# A nanobody against a DUF86 protein, mutation by mutation

Let us begin with the starting design, a 116-residue nanobody that lay across helices and loops of a DUF86 domain-containing protein from unclassified Elusimicrobiota. Every structure and binding effect here was predicted by computation, and none was measured.

Target sequence: MLDRERILAKSGELERYLKELDEVFPANIEEYKKIEKKRSCERILQLIIECLIDIAKLFVKNLRLGIPSGENDLLKKLSEAKVLSASSAAALQSMRGFRNILIHDYADVDDALVFKYVMENSGDFDKIRREFLEFLKNGK

Starting nanobody: EVQLVESGGGLVQAGGSLRLFCAASGFTIDDDDLAWLRQAPGKRREWVALINNIEFKLYADSVKDRFTISRDNAKNTVSLQMNSLKPEDTAIYFCARIDDNNNELWGQGTQVTVSS

Co-folded model of the target and the binder:
């Protein structure tokens, strides 16, 4: 049984983060390199990706798709259950890899890597959110 | 024992190529994210390349189109093909694994030196 209230609440959280990223993220790399912009964007990106993973966890639990062995298995279960399209599940898997780059304290992250990643992939954040909501609407 | 061991480093002239290998033992890499990082003398360690379990790849902009990360799950290895090497690529190169529960494992590093 789907916990519609919790899933909708997390989706609202995600919408807030997406709006925050849109407001903060600069149009050019030179503005992004400023420390305030860089740190704000990296943190908001981390929150977005973690929120998407949290919603995915709610679906796996509520649909009783088994206990996942980890986050990649979680996303495989959702693709098999048709909660996410194959392309959206793959996109979220790549976002996990990107999040792993952001959370490491041991290494500098290439500014151009992060900036280009957002420019090229930010549309997938909302696409995945919409797929989650569409499934919730149709699954009752 | 759980470990990562890098190999393939050495001295090469600018414009040359090297291939680094990283062998995992004590665990299988099938569901892990794998990465190469590097640290030049006097500099902070930096991300070079990452590959996830479904072959999605990310590269630092400074190495894009010159370096290629690959994984071989059957041999339990990850590799880094480095082409068109420049003196600024001189560094200790580290292999890293982030498992599906976000636990990190690091190798000891292998030296790459690019002479001008």
């Amino acid at each position: 049984m789907l916990d519609r209230e919790r899933i909708l609440a997390k989706s609202g959280e995600l919408e807030r983060y997406l709006k925050e990223l849109d407001e903060v993220f600069p149009a050019n790399i030179e503005e992004y390199k400023k420390i305030e912009k860089k740190r704000s964007c990296e943190r908001i990106l981390q929150l977005i990706i973690e929120c998407l993973i949290d919603i995915a966890k709610l679906f796996v639990k509520n649909l009783r798709l088994g206990i996942p062995s980890g986050e990649n298995d979680l996303l495989k279960k959702l693709s098999e259950a048709k909660v996410l399209s194959a392309s959206s599940a793959a996109a979220l898997q790549s976002m996990r890899g990107f999040r792993n780059i952001l959370i490491h304290d041991y290494a500098d992250v290439d500014d151009a890597l992060v900036f280009k990643y957002v420019m090229e992939n930010s549309g997938d954040f909302d696409k995945i959110r919409r797929e989650f909501l569409e499934f919730l609407k149709n699954g009752k | 024992e759980v470990q990562l061991v890098e190999s393939g480093g050495g001295l090469v002239q600018a414009g040359g190529s090297l291939r680094l290998f990283c062998a995992a033992s004590g665990f299988t890499i099938d569901d892990d994210d794998l990465a190469w990082l590097r640290q030049a003398p006097g500099k902070r360690r930096e991300w070079v390349a990452l590959i996830n379990n479904i072959e999605f790849k990310l590269y630092a902009d400074s190495v894009k189109d010159r370096f290629t990360i690959s994984r071989d799950n059957a041999k339990n290895t990850v590799s880094l093909q480095m082409n068109s090497l420049k003196p600024e690529d001189t560094a200790i190169y580290f292999c890293a694994r982030i498992d599906d529960n976000n636990n990190e494992l690091w190798g000891q590093g292998t030296q790459v030196t690019v002479s001008s």

Residues are numbered sequentially along each chain, without an antibody numbering scheme. The nanobody's CDR3 met the target around G70 to N72, while CDR2 rested on the helical surface from A90 to I101. The framework took part too: its R44 formed a salt bridge with target D108, and its W47 lay against target I101, H104 and A107. This design was our first lead, and a script chose the mutations.

## Trial 1: N53W

In CDR2, N53 rested against target N72 and was changed to tryptophan. The prediction classed this mutation as affinity-reducing. The variant could not be placed reliably, so we cannot tell what the ring did in this setting.

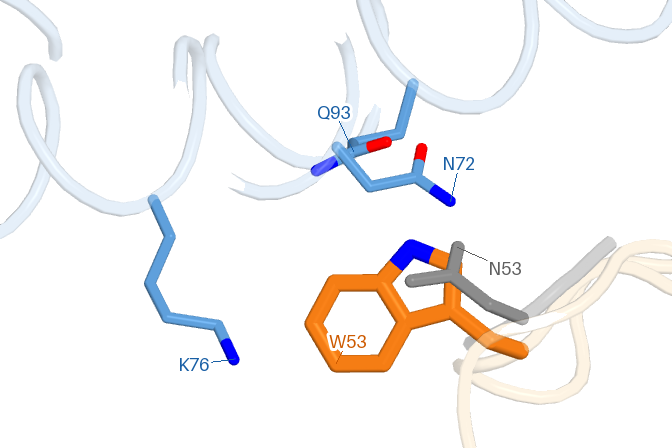
N53W beside target N72, K76 and Q93, with the old side chain in gray, the new in orange and the target's residues in blue. These views use one predicted model apiece and draw its polar contacts as dashes; the discussion ignores those that don't recur across predictions.

## Trial 2: F56Y

Nearby, F56 leaned on target S94, and tyrosine added a hydroxyl to its ring. With F56Y, the modelled complex seemed about as tightly bound, and the current lead stayed.

Y56 still touched S94, and the hydroxyl apparently added little. Elsewhere, binder W47 replaced L58 in touching target L113, but lost its contact with target A107 and its backbone hydrogen bond to D108.

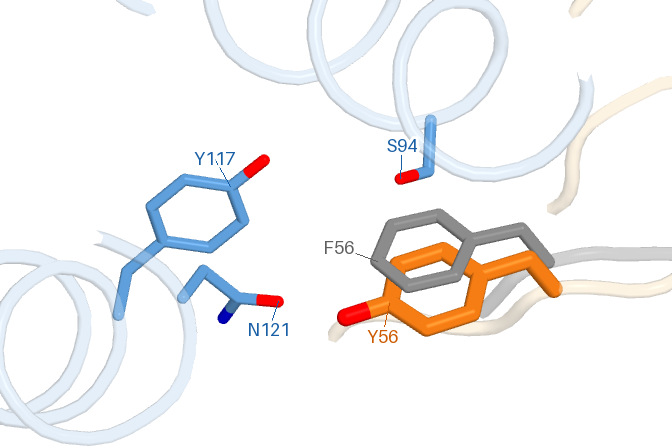
F56Y with target S94, Y117 and N121.

## Trial 3: L50I

L50, a CDR2 residue sitting on target G97 and I101, became isoleucine. Predicted binding worsened. No dependable pose emerged, but branching closer to the backbone may have spoiled a snug fit against the helix.

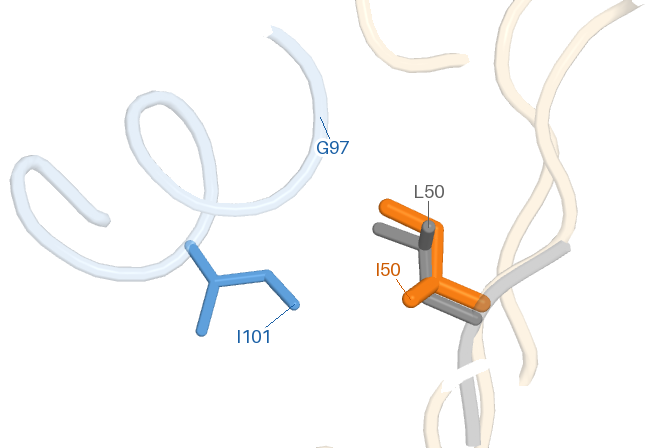
L50I with target G97 and I101.

## Trial 4: N52S

N52 in CDR2 only grazed target Q93 and S94. Once serine was introduced, the nanobody became a weaker binder in the prediction. Its placement was uncertain, and such faint original contacts do not explain the loss.

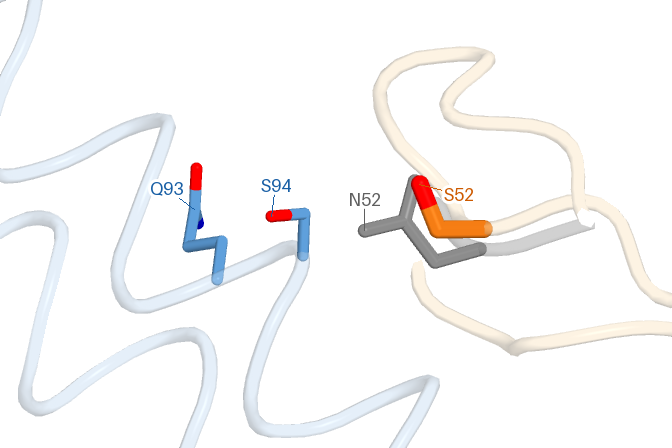
N52S with target Q93 and S94.

## Trial 5: D31E and N101D

D31 in CDR1, which made a backbone hydrogen bond to target N72, became glutamate. N101 in CDR3, which brushed target S69 and G70, became aspartate. The pair was classed as reducing predicted affinity. Without a trustworthy structure or single mutants, we cannot separate the longer side chain from the added charge.

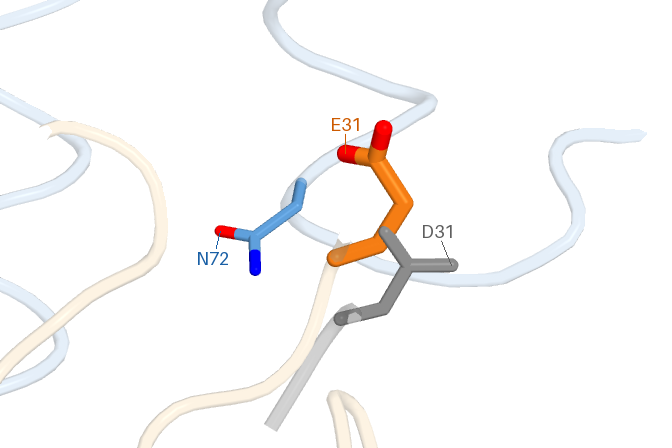
D31E with target N72.

## Trial 6: D100V

In CDR3, D100 lay along target G70 to N72, hydrogen-bonded to the backbone there and formed a salt bridge with target R96. With valine in its place, the modelled complex seemed far more loosely bound.

The new contacts were unresolved. Valine's side chain offers neither charge nor hydrogen bonds, which probably suited this polar site poorly.

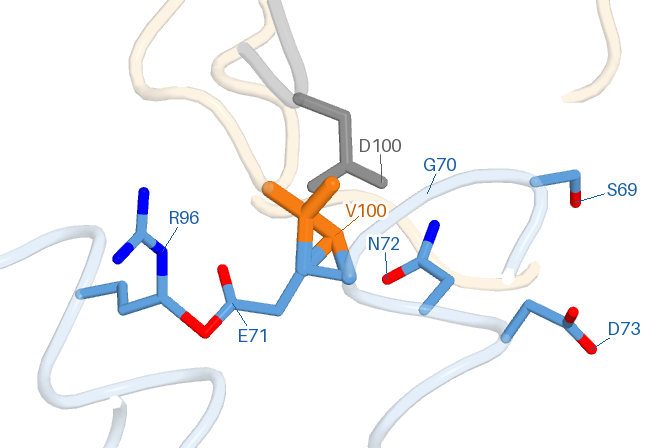
D100V with target S69 through D73 and R96.

## Trial 7: I54L and L58P

Back in CDR2, I54 touched target A90 and Q93, while L58 nestled among target F98, I101, L113 and Y117. Computed binding with leucine at 54 and proline at 58 worsened.

The pose was unreliable. Proline could have distorted the strand and uncovered that hydrophobic patch, although I54L may share the blame.

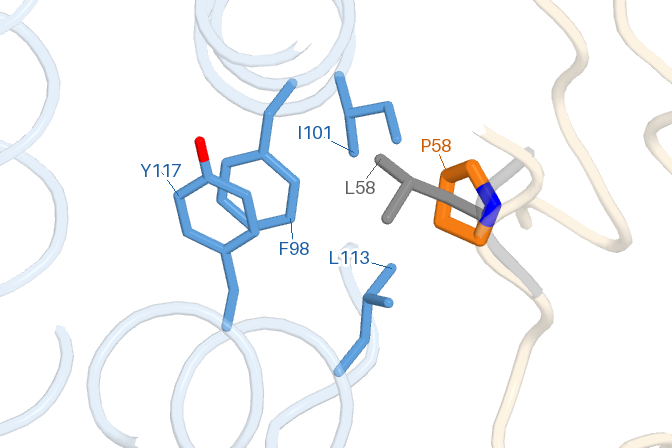
L58P with target F98, I101, L113 and Y117.

## Trial 8: D33S and N53H

D33 in CDR1 hydrogen-bonded to target N100, and N53, as we saw, touched target N72. Once serine and histidine replaced them, the nanobody was predicted to bind more weakly. No clear arrangement emerged. Serine may have been too short to reach N100, but neither mutation was tested alone.

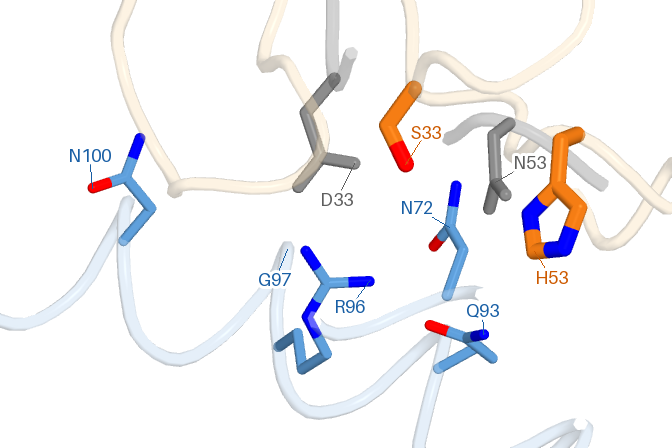
N53H and D33S with target N72, Q93, R96, G97 and N100.

## Trial 9: D100E

Here D100, with its bonds to the target backbone and R96, became glutamate, one carbon longer and equally charged. The computed classification was affinity-reducing. The geometry remained uncertain, but the smaller penalty than with valine suggests that charge helped while aspartate's length also mattered.

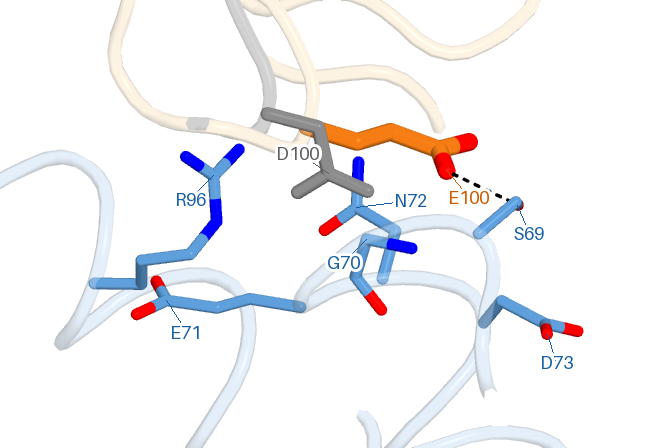
D100E with target S69 through D73 and R96.

## Trial 10: L50K

The leucine over target G97 and I101 was next changed to lysine. With L50K, the complex seemed much more loosely bound in the prediction, and no convincing pose was found. Burying a charge against a nonpolar surface probably cost more than isoleucine's change of shape had.

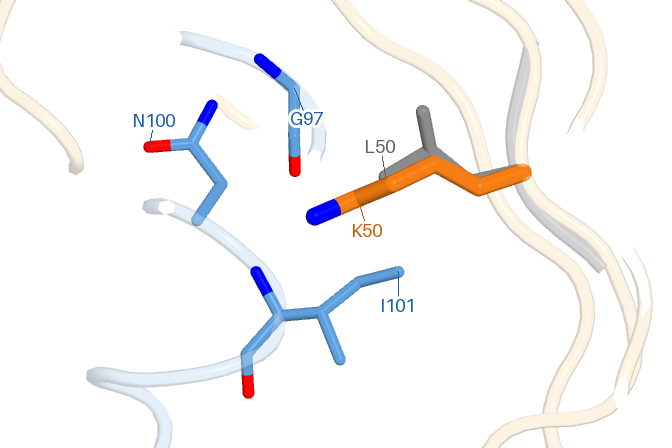
L50K, laid onto the earlier design's pose, with target G97, N100 and I101.

## Trial 11: L58F

L58, in the patch formed by target F98, I101, L113 and Y117, became phenylalanine. Modelled binding worsened. The variant's position was in doubt, but together with the proline trial, this hints that the patch preferred leucine's size and shape.

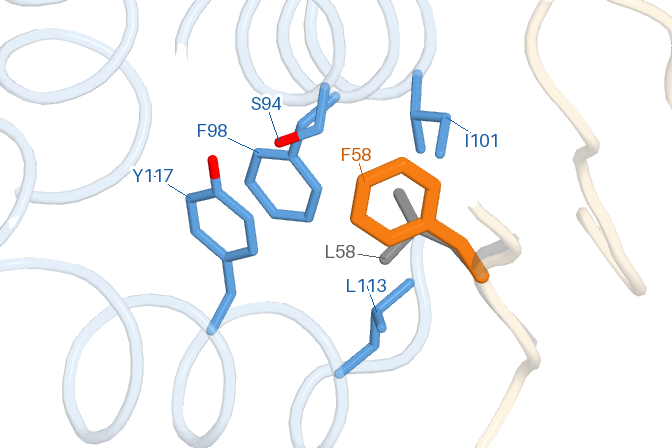
L58F with target S94, F98, I101, L113 and Y117.

## Trial 12: F56I and N102F

F56, against target S94, became isoleucine. N102 in CDR3, at the fringe of target E71, R96, R99 and N100, became phenylalanine. Once both were introduced, the nanobody became a weaker predicted binder.

We had no firm view of the new contacts. A greasy ring may have been unwelcome among those polar residues, though its effect was not isolated.

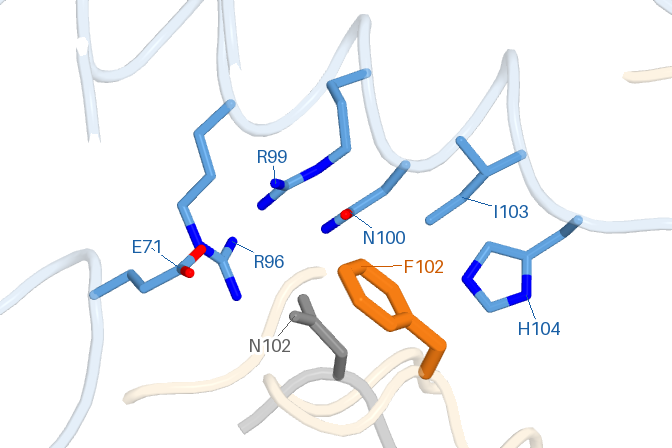
N102F with target E71, R96, R99, N100, I103 and H104.

## Trial 13: N53W and F56Q

The current lead was still the starting design. N53, touching target N72, became tryptophan, and F56, touching target S94, became glutamine. The prediction classed the pair as affinity-enhancing, and this variant became the current lead.

W53 spread across target N72, K76 and Q93, hydrogen-bonding to N72 and Q93. Q56 stayed against target S94 and hydrogen-bonded to the backbone of A90 and S94. In CDR3, D99 gained a backbone hydrogen bond to target R96, and N102 bonded to target E71 and R96. In exchange, binder D33, I54 and L58 let go of target N100, A90 and L113, respectively.

Recall that N53W alone had lowered predicted affinity. Perhaps the flexible, polar glutamine let CDR2 settle so that tryptophan could fit. F56Q was never tried alone, so the credit belongs to the combination.

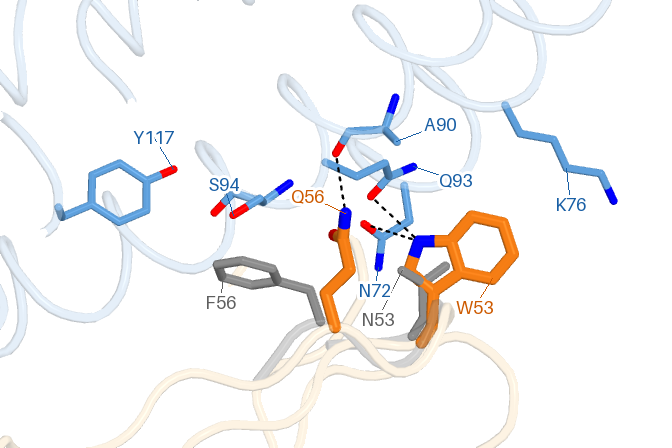
N53W and F56Q with target N72, K76, A90, Q93, S94 and Y117.

## Trial 14: D100T

In the current lead, D100 touched target G70 and N72 and hydrogen-bonded to the backbone from E71 to D73. With threonine there, the computed complex seemed far more loosely bound.

T100 touched target G70 and bonded to the backbone of S69, but aspartate's hydrogen bonds were gone. Binder D99 and N102 also lost their bonds to target R96, and W53 came away from target K76. Across the substitutions here, the likeliest reading is that a short carboxylate matched this stretch of backbone and steadied neighbouring contacts.

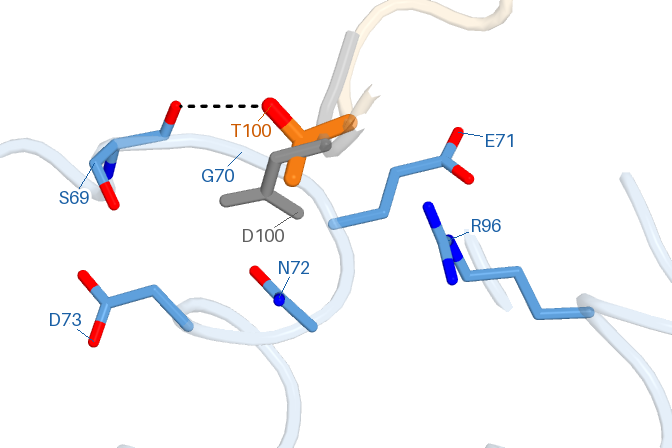
D100T with target S69 through D73 and R96.

## Trial 15: Y59H

Y59 in CDR2, which only skimmed target L113, became histidine. Predicted binding improved, and Y59H joined the current lead. H59 made the same marginal contact, so the interface gave no explanation for the gain.

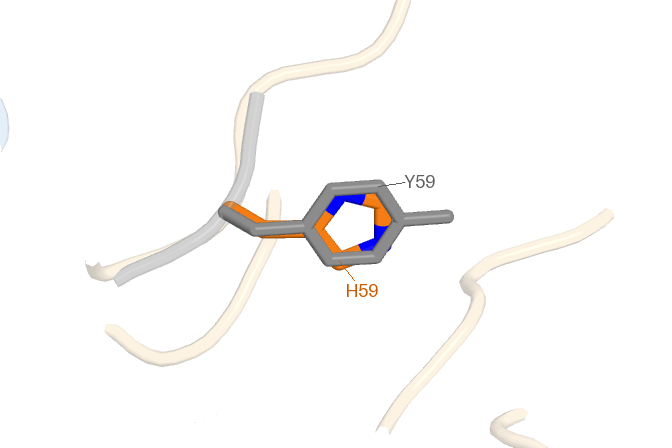
Y59H, with no target residue close enough to be drawn.

## Trial 16: D31R

D31, with its backbone hydrogen bond to target N72, became arginine, reversing its charge. Once D31R was introduced, the nanobody became a tighter binder in the prediction, and the mutation was carried forward.

R31 kept the backbone bond and now lay against target K76, despite their like charges. The added packing may have outweighed the repulsion. Length alone may not suffice, since glutamate had fared worse here, albeit alongside N101D.

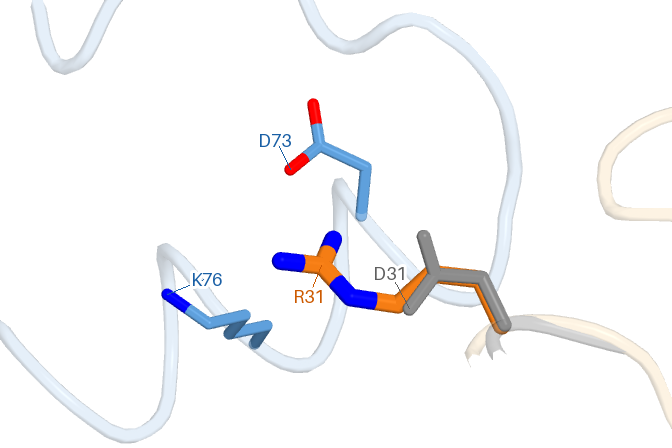
D31R with target D73 and K76.

## Trial 17: W53H

W53, covering target N72, K76 and Q93 and hydrogen-bonding to Q93, became histidine. This mutation was predicted to be strongly affinity-reducing, so tryptophan stayed.

H53 touched and hydrogen-bonded to target N72 alone, and binder R31 lost its packing against target K76. Binder I54 regained target A90, while D100 traded a bond to target S69 for one to N72. The smaller ring probably could not span the surface that tryptophan covered when Q56 was present.

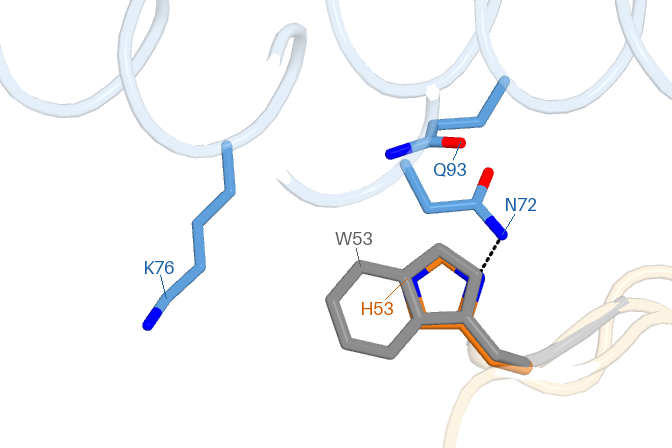
W53H with target N72, K76 and Q93.

## Trial 18: D33W and N102Q

By now, binder D33 formed a salt bridge with target R96, and binder N102 hydrogen-bonded to target E71, R96 and N100. With tryptophan at 33 and glutamine at 102, the modelled complex seemed much more loosely bound, and neither mutation was kept.

No credible pose resulted. Either replacing the acid with a bulky ring or lengthening the amide could have disrupted the network around R96.

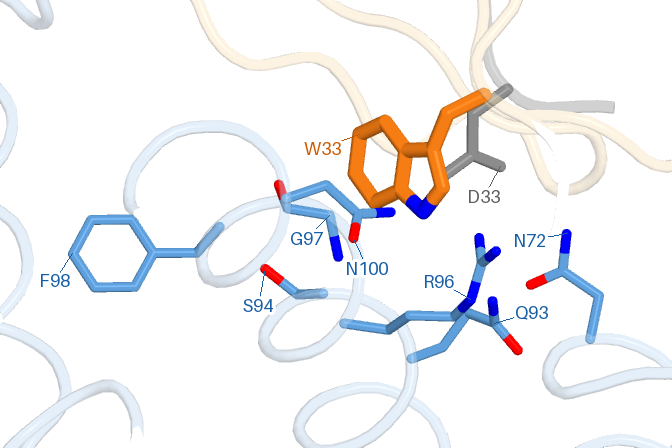
D33W, laid onto the earlier design's pose, with target residues including N72, Q93, R96 and N100.

## What this target wants from a binder

The best design carried D31R, N53W, F56Q and Y59H. It was predicted to bind far better than the start, with a confidently modelled interface.

Final nanobody: EVQLVESGGGLVQAGGSLRLFCAASGFTIDRDDLAWLRQAPGKRREWVALINWIEQKLHADSVKDRFTISRDNAKNTVSLQMNSLKPEDTAIYFCARIDDNNNELWGQGTQVTVSS

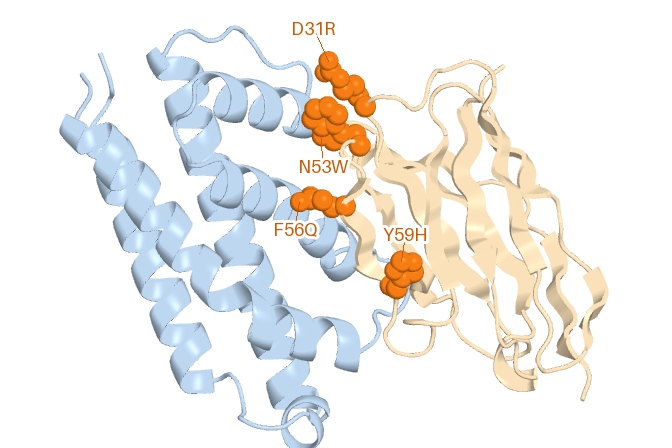
The whole final complex, with the target in pale blue, the binder in pale orange and side chains that differ from the start as orange spheres.

So what should we take away? The predictions favored aspartate at binder position 100, against the target backbone from E71 to D73, and leucines at binder positions 50 and 58, on the hydrophobic surface around target I101. They also favored keeping the short, polar pair D33 and N102 beside target R96. Framework residues R44, R45 and W47 held the region around target D108, though no mutation tested them.

Along the target's helices, the predictions preferred tryptophan at binder position 53 together with glutamine at 56, combining broad coverage with hydrogen bonds to the target backbone. Arginine at 31 helped, as did histidine at 59, for reasons the contacts left open.

They argued against a charge or altered branching at 50, phenylalanine at 58, tryptophan at 53 while phenylalanine remained at 56, and even so mild a replacement as glutamate at 100.